The target is the sulfur carrier protein TusA.

Target sequence: MTDFTPDAILDATGLNCPEPVMMLHQHVRNLAAGGLLKVIATDPSTRRDIPKFCNFLGHELLQQQEDAGTFLYWIRKKAD

Starting nanobody (VHH), numbered sequentially along the chain: QVQLQESGGGLVQAGGSLRLSCTTSGFTISTYSLSWFRQAPGEEREFVGAINARGSVTDYADSVKGRFTISRDNAKNTFYLQMNSLKTEDTAVYYCAAIRGPRIIGRHAEYYDYWGQGTQVTVSS

Computed backbone of the complex, before any changes:
């Protein structure tokens, strides 16, 4: 397994739609271009919503995982 | 106003241990994410580790993982760095840093708004 070292980690656990994506919007702005954000979530709707966020804004979803009700996402901010 | 004060630095032999403390005033640490950085002479500040306000997420630099442990005591408004198995390359000034926001931690110094003045740790061979 390739291990991605994140520049920041966002704890979205315990939050439900729309809060995880709202917080993701907020914190991606604070990353440098090409920066790597790891997101930890518990709301299953993030499986649809986070890939959609990345696709719409042009960010790269490098990896996603599920483990026992926890959802992990690694997002690279677009290079612009 | 928010103030951070490090303590517990000193001289220690390689293989030894130290515990650094970061005492805060002007806020309750339960609403802040906290981090330790270090800086050796002539180098940029290096991320050591961080813990979010809720204590649910921690992150450590690879160079210290397994040797250093971050903890917090909200009742004492104090944040700790337990450093075990110290090496000469751990010699640096150690800084604690804080940002308001209970859910985000970051490895870059620019994520943090408040900084202590630093405490010197020197590890001799």
């Amino acid at each position: 397994m390739t291990d991605f070292t994140p520049d920041a980690i966002l704890d979205a656990t315990g939050l439900n739609c729309p809060e995880p994506v709202m917080m993701l919007h907020q914190h991606v702005r604070n990353l440098a271009a090409g920066g790597l954000l790891k997101v930890i979530a518990t709301d299953p709707s993030t499986r649809r919503d986070i890939p959609k966020f990345c696709n719409f804004l042009g960010h790269e979803l490098l990896q996603q995982q599920e483990d026992a009700g926890t959802f992990l996402y690694w997002i690279r901010k677009k290079a612009d | 106003q928010v103030q951070l004060q490090e303590s517990g630095g000193g001289l220690v032999q390689a293989g030894g241990s130290l515990r650094l403390s970061c005492t805060t005033s002007g806020f309750t640490i339960s609403t802040y994410s906290l981090s330790w950085f270090r800086q050796a002479p002539g180098e940029e500040r290096e991320f050591v580790g961080a813990i979010n306000a809720r204590g649910s997420v921690t992150d450590y630099a690879d160079s210290v993982k397994g040797r250093f442990t971050i903890s917090r005591d909200n009742a004492k408004n104090t944040f700790y760095l337990q450093m075990n198995s110290l090496k000469t390359e751990d010699t640096a000034v150690y800084y604690c840093a804080a940002i308001r926001g209970p859910r985000i931690i970051g490895r870059h110094a620019e994520y943090y708004d408040y900084w202590g003045q630093g405490t010197q740790v020197t590890v001799s061979s």

All structures and binding outcomes here are computed predictions, not laboratory measurements.

## Design 1: S56K

Ser56, in the nanobody's CDR2 loop, hydrogen-bonds to Asp11 on a strand of the target. What happens when S56K puts a positive charge near that acid?

Result: Predicted binding is unchanged, and the starting design stays. Lys56 only grazes Asp11, with neither the hydrogen bond nor a salt bridge. Opposite charges do not pair just because they are neighbours.

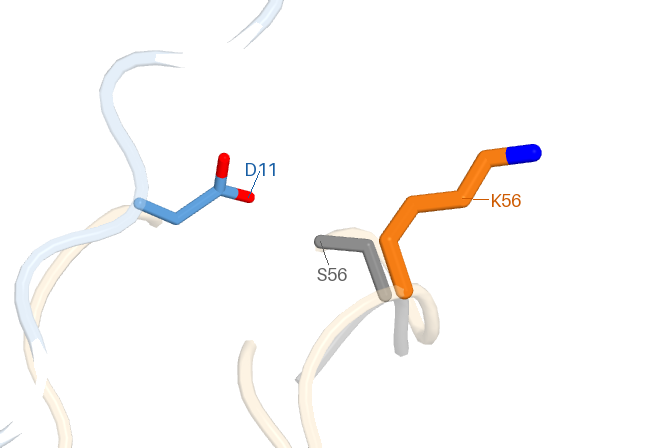
S56K beside target Asp11, with the old side chain in gray, the new one in orange and the target in blue. Here and below, any dashes link polar atoms that lie close in one sampled model; the text goes by what most predictions agree on, which may be fewer bonds.

## Design 2: R54Y

Arg54 in CDR2 forms a salt bridge with target Asp11 and a hydrogen bond with target Thr13. How does R54Y, an aromatic ring in place of the charge, compare?

Result: The modelled interaction is about as strong as before, so Arg54 stays. Tyr54 loses those bonds and only brushes Asp11, which suggests that they contribute little on balance.

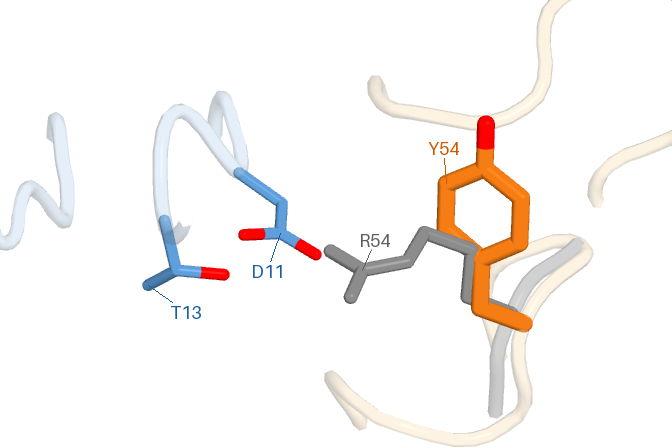
R54Y with target Asp11 and Thr13.

## Design 3: N52D

Asn52 in CDR2 also hydrogen-bonds to target Asp11. What does N52D, similar in shape but negatively charged, do?

Result: Predicted binding holds level, and the mutation is not kept. Asp52 sits close to the like charge of Asp11, an arrangement that is normally unfavorable. The contacts do not explain why it is tolerated.

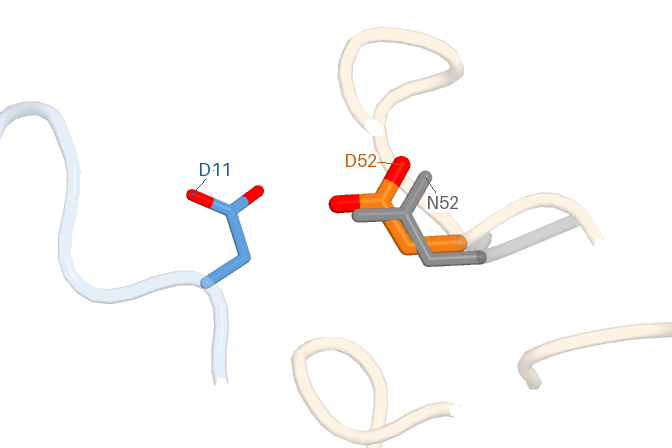
N52D next to target Asp11.

## Design 4: I104P

In the binder's CDR3 loop, Ile104 rests against Leu10 on a target strand and His27 on a target helix. What follows from I104P?

Result: The design is predicted to bind far worse, and Ile104 stays. No reliable pose emerges, so new contacts cannot be read. Proline restricts the backbone, lacks an amide hydrogen and has less reach than isoleucine, any of which could unseat this part of the loop.

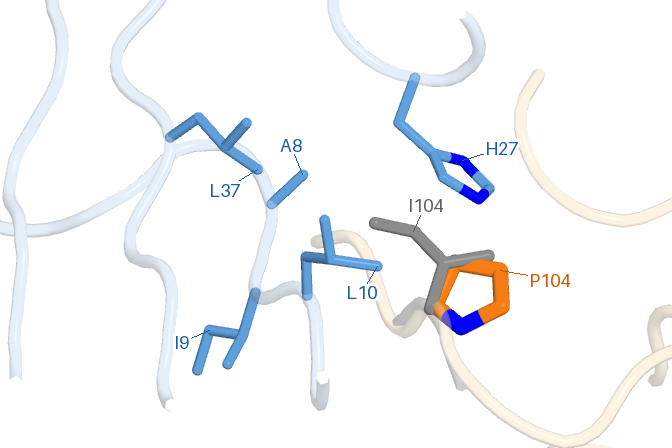
I104P with target residues including Leu10, His27 and Leu37.

## Design 5: I105Y

The binder's Ile105 lies against target Ile9, and their backbones are hydrogen-bonded. How does the larger side chain of I105Y fare?

Result: The modelled interaction gets much weaker, and the mutation is dropped. Again the binder cannot be placed with confidence. Beta-branched isoleucine suits an extended backbone, and a bulky ring may be hard to fit while the two chains stay paired.

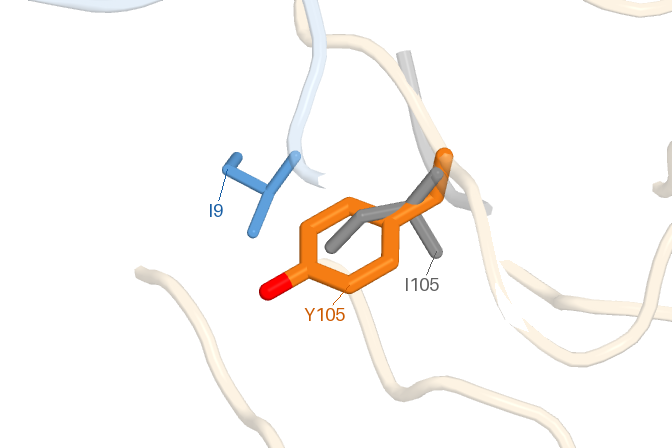
I105Y with target Ile9.

## Design 6: Y111L

Tyr111 in CDR3 leans on target Ala8 and Asn30. What happens when Y111L swaps the ring for a smaller aliphatic group?

Result: Predicted binding is improved, making this the best design so far. Leu111 has no lasting contact with the target, so the contacts do not account for the gain. Perhaps removing the ring lets the rest of CDR3 settle more comfortably.

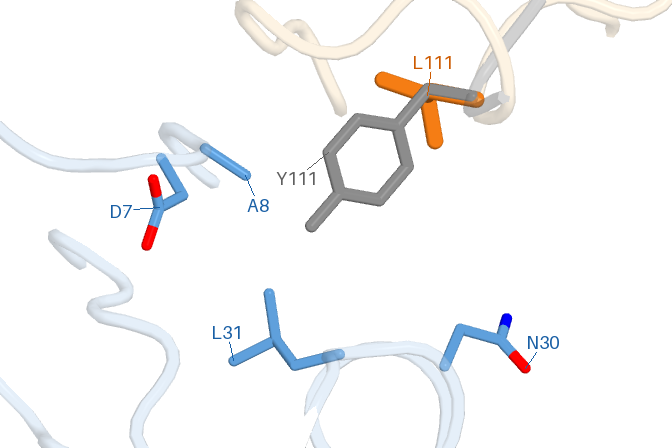
Y111L with target Asp7, Ala8, Asn30 and Leu31.

## Design 7: P102L

Pro102 in CDR3 makes no consistent contact with the target. With Leu111 in place, what does P102L do?

Result: The mutation is expected to reduce affinity, and Pro102 stays. Leu102 does not engage the target either. The effect is probably indirect, with the rigid proline helping to shape the loop just ahead of its contacting residues.

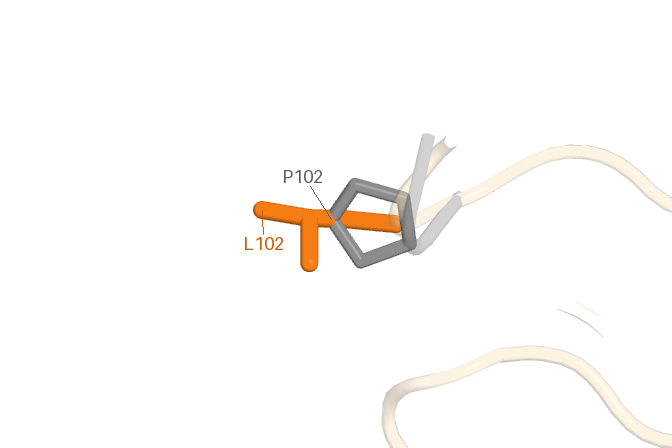
P102L, with no target residue near enough to be drawn.

## Design 8: G106Y

Gly106 in CDR3 only skims target Asp7 and Ala8. What comes of G106Y, which adds a large side chain where there is none?

Result: The design is predicted to bind better and becomes the best design so far. Tyr106 nestles against target Ala8, Asn30 and Leu31 and hydrogen-bonds to His27 and Asn30. Next door, the binder's Arg107 gains a hydrogen bond to the backbone of target Pro6 and packing against Asp7. Tyrosine seems to suit this space between strand and helix, offering a ring for the nonpolar surface and a hydroxyl for polar partners.

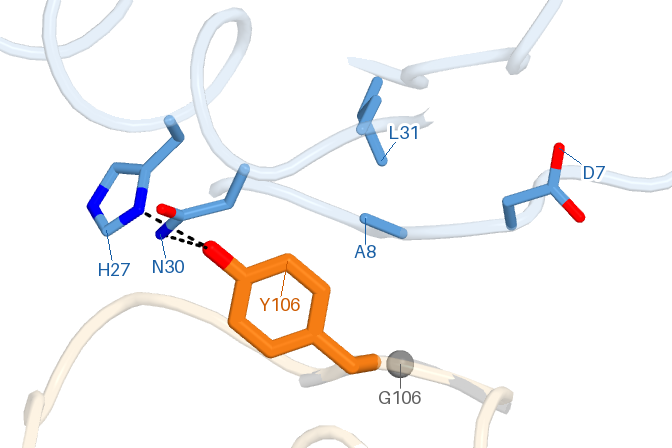
G106Y among target Asp7, Ala8, His27, Asn30 and Leu31.

## Design 9: L111N

With Tyr106 present, the binder's Leu111 lightly touches target Asn30. Does it matter if L111N makes this side chain polar?

Result: Predicted binding is unchanged, so Leu111 remains. Asn111 has the same faint contact, and the binder's Arg107 picks up packing against target Thr5. The earlier gain at 111 thus seems to owe more to removing tyrosine than to any special property of leucine.

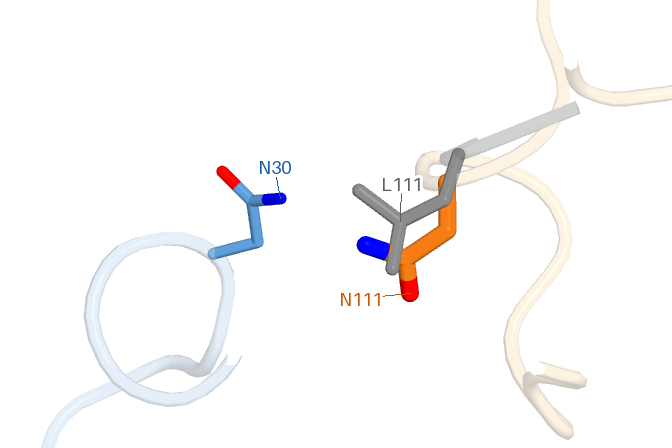
L111N near target Asn30.

## Design 10: Y106A

The binder's Tyr106 reaches from target Ala8 across to His27, Asn30 and Leu31. What is the effect of Y106A, which leaves a methyl group?

Result: The mutation is predicted to destabilize the complex, and Tyr106 is retained. Like the original glycine, Ala106 hardly reaches target Asp7 and Ala8, and the binder's Arg107 loses its packing on Asp7. This suggests that the tyrosine side chain itself provides the benefit, and that simply replacing glycine is not enough.

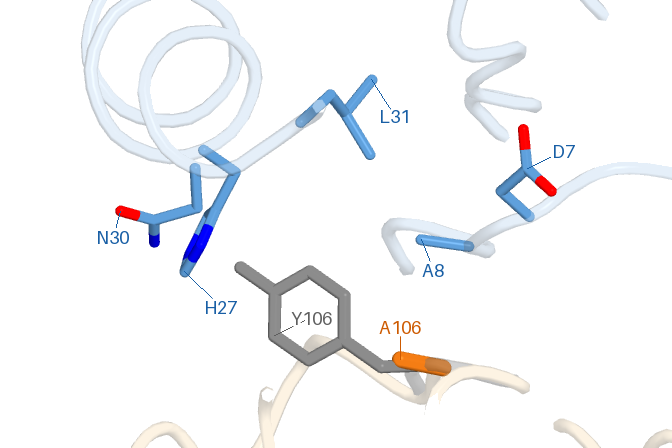
Y106A with target Asp7, Ala8, His27, Asn30 and Leu31.

## Design 11: S56T

Back in CDR2, Ser56 hydrogen-bonds to target Asp11. What if S56T keeps the hydroxyl and adds a methyl?

Result: Expected affinity is about the same, and Ser56 stays. Thr56 preserves the hydrogen bond, but its methyl finds no new partner. Since lysine is also tolerated without that bond, the position looks permissive.

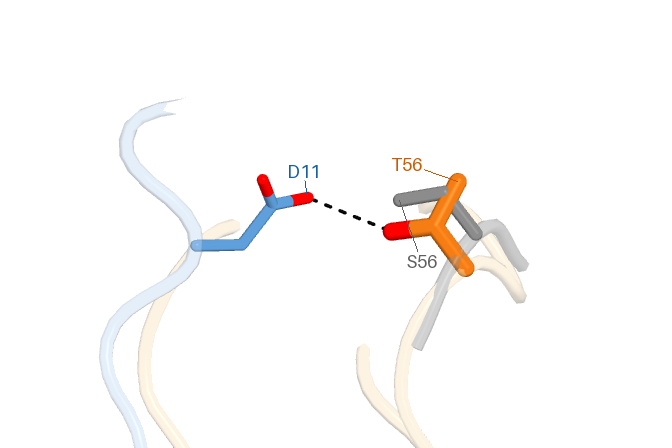
S56T beside target Asp11.

## Design 12: R103K

Arg103 in CDR3 pairs its backbone with that of target Asp11 and forms a salt bridge to the same residue. It also hydrogen-bonds to the target backbone at Asp11 and Thr13, and lies against Asp11, Leu15 and Met23. How does R103K, which keeps the charge, compare?

Result: Predicted binding is reduced, so Arg103 stays. Lys103 retains the backbone pairing and the packing but loses the salt bridge and the other hydrogen bonds. The binder's Arg107 also stops packing against target Asp7. Arginine's flat guanidinium group can serve several acceptors at once, in a geometry that lysine probably cannot copy.

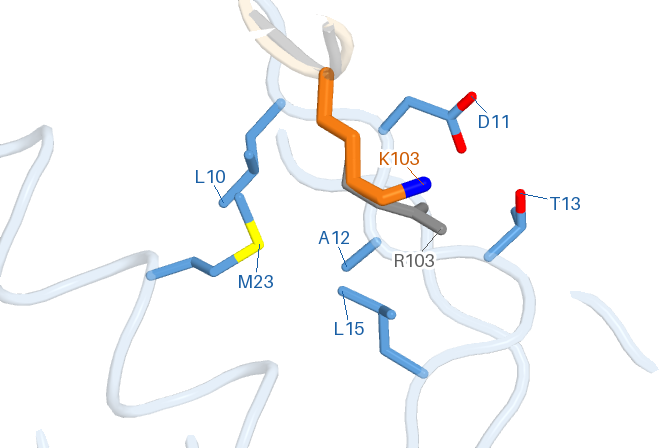
R103K with target residues including Asp11, Thr13, Leu15 and Met23.

## Design 13: D59I

Asp59 in CDR2 sits against the nonpolar Ile9 of the target. What happens when D59I makes the binder's side hydrophobic too?

Result: The modelled interaction is essentially unchanged, and Asp59 stays. Ile59 touches target Pro6 as well as Ile9. Meanwhile the binder's Arg107 gains contact with target Thr5 but loses its hydrogen bond to the Pro6 backbone, so gains and losses may cancel.

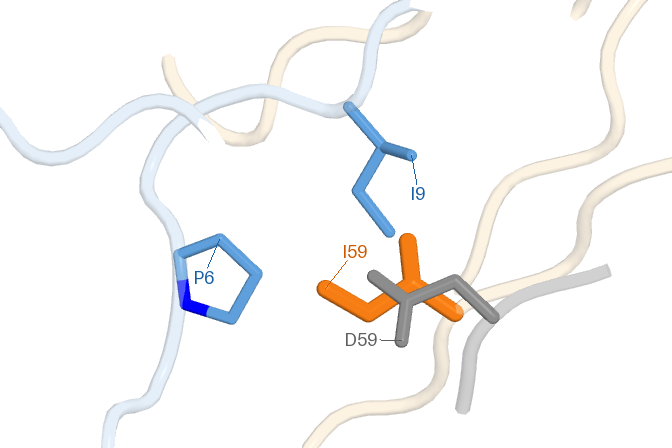
D59I with target Pro6 and Ile9.

## Design 14: G101D

Gly101 in CDR3 has no persistent contact with the target. What does G101D, adding a short acidic side chain, bring?

Result: The mutation is expected to enhance affinity, and it joins Leu111 and Tyr106 in the best design so far. Asp101 hydrogen-bonds to His27 on the target helix. That bond may help, but replacing glycine also limits the loop's flexibility, and this design cannot separate the two effects.

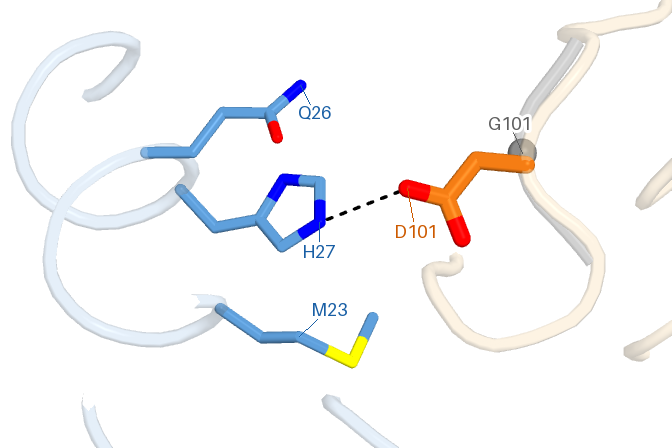
G101D with target Met23, Gln26 and His27.

## Design 15: T31G

Thr31 in CDR1 makes no regular contact with the target. What happens when T31G removes its side chain?

Result: Predicted binding stays about the same, and the mutation is not carried forward. Gly31 likewise finds no partner. Unlike the binder's Pro102, this residue shows no sign of an indirect role.

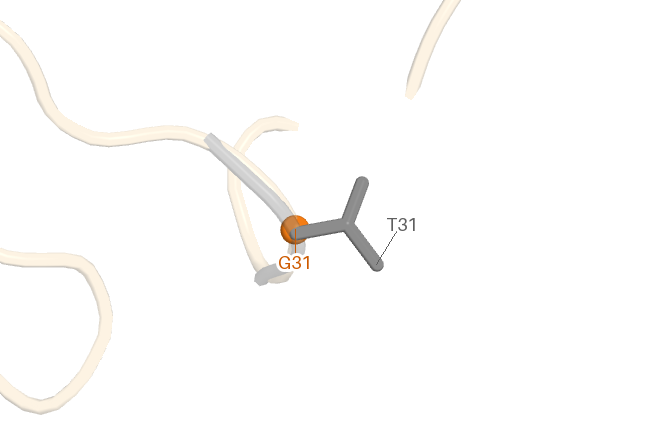
T31G, with no target residue close enough to show.

## Design 16: R103Y

The binder's Arg103 combines polar bonds to target Asp11 and Thr13 with packing against Leu15 and Met23. How does the aromatic side chain of R103Y do here?

Result: The design is predicted to bind worse, and Arg103 remains. Tyr103 keeps the backbone pairing and touches Leu15 and Met23, but the salt bridge and other hydrogen bonds vanish. The binder's Tyr106 also loses its hydrogen bond to target His27 and its contact with Leu31. New contacts from binder Arg54 to the target's Thr13 backbone, and from binder Ile104 to target Ala8, apparently do not compensate.

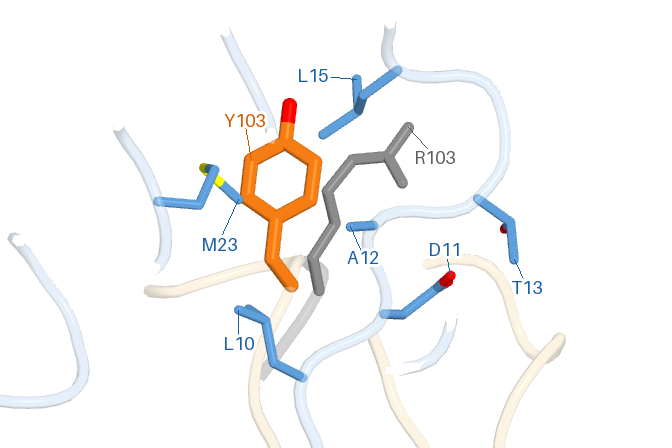
R103Y among target residues including Asp11, Thr13, Leu15 and Met23.

## Design 17: R103Q

Glutamine can donate hydrogen bonds, but it is neutral and shorter than arginine. What does R103Q do where the binder's Arg103 meets target Asp11, Thr13, Leu15 and Met23?

Result: The modelled interaction gets weaker, so Arg103 is kept. Gln103 holds only the backbone pairing with Asp11. The binder's Tyr106 again loses its bond to target His27 and its contact with Leu31, although binder Asp101 and Ile104 gain packing on target His27 and Ala8, respectively. Taken together, the replacements suggest that this site needs arginine's combination of reach, charge and hydrogen-bond geometry.

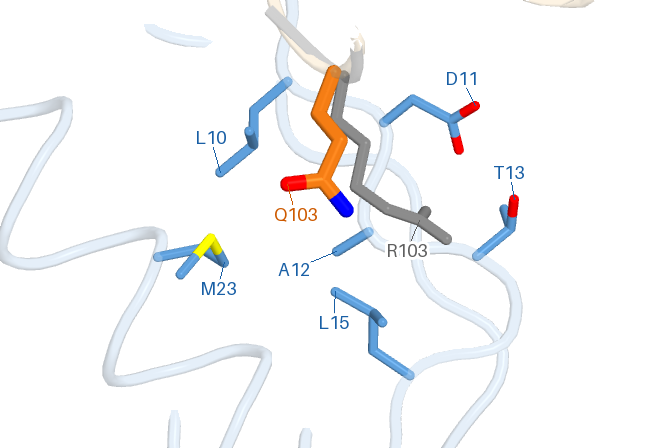
R103Q with target residues including Asp11, Thr13, Leu15 and Met23.

## Design 18: D101S

The binder's Asp101 hydrogen-bonds to target His27. What follows when D101S makes it smaller and neutral?

Result: Predicted binding is unchanged, and Asp101 stays. Ser101 merely brushes His27, while the binder's Ile104 gains contact with target Ala8. Neither the charge nor the hydrogen bond appears essential, then. What aspartate and serine share may be a steadier backbone than glycine gives.

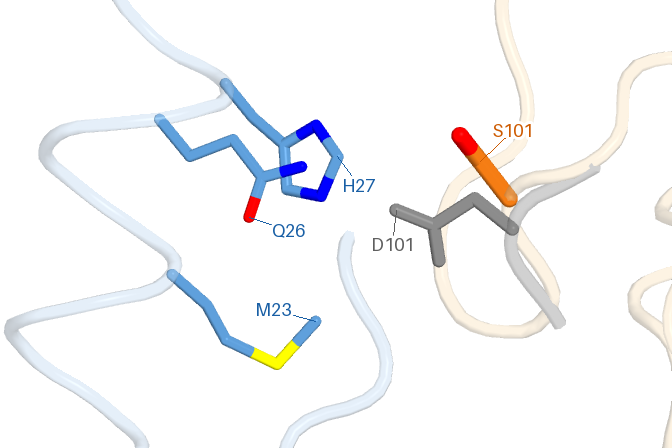
D101S with target Met23, Gln26 and His27.

## Design 19: N52V

Asn52 in CDR2 still hydrogen-bonds to target Asp11. How does the nonpolar side chain of N52V fare beside that acid?

Result: Expected affinity is about the same, so Asn52 remains. Val52 rests against Asp11 without the hydrogen bond, and the binder's Arg54 gains a bond to the backbone of target Thr13. Binder Val57 and Ile105 lose their packing on target Ile9, as does Tyr106 on target Leu31. With aspartate also tolerated here, the asparagine's hydrogen bond seems dispensable.

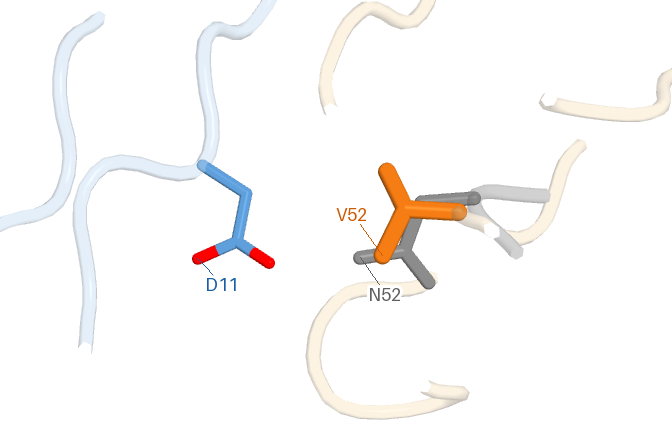
N52V beside target Asp11.

## The final design

The best design overall is design 14, which carries G101D, G106Y and Y111L, all in CDR3. It is predicted to bind far better than the starting nanobody, and its interface is modelled with confidence.

Final sequence: QVQLQESGGGLVQAGGSLRLSCTTSGFTISTYSLSWFRQAPGEEREFVGAINARGSVTDYADSVKGRFTISRDNAKNTFYLQMNSLKTEDTAVYYCAAIRDPRIIYRHAELYDYWGQGTQVTVSS

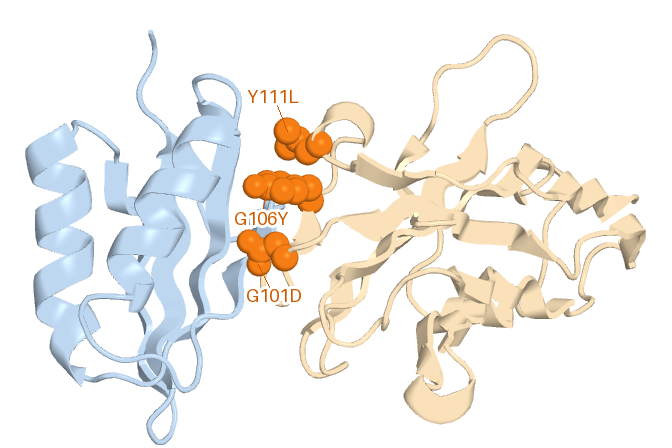
The whole final complex, with the target in pale blue, the binder in pale orange and the side chains changed by G101D, G106Y and Y111L as orange spheres.

## What does TusA want from a binder?

The predictions favor a CDR3 that runs along the target from Asp7 to Asp11, with binder Arg103, Ile105 and Arg107 pairing backbone to backbone with target Asp11, Ile9 and Asp7. They favor arginine at 103 to engage target Asp11 and the nearby backbone, and isoleucines at 104 and 105 to cover target Leu10 and Ile9. Tyrosine at 106 extends the interface to His27 and Asn30 on the target helix. Around this core, aspartate or serine is suitable at binder position 101, and leucine or asparagine at 111.

CDR2 looks more forgiving. Its positions 52, 54, 56 and 59 all touch the target, yet none of the mutations tried there shifts predicted binding appreciably.

The predictions argue most strongly against proline at binder position 104 and tyrosine at 105. They also disfavor lysine, tyrosine or glutamine at 103, leucine in place of Pro102, a tiny residue at 106, glycine at 101 and tyrosine at 111.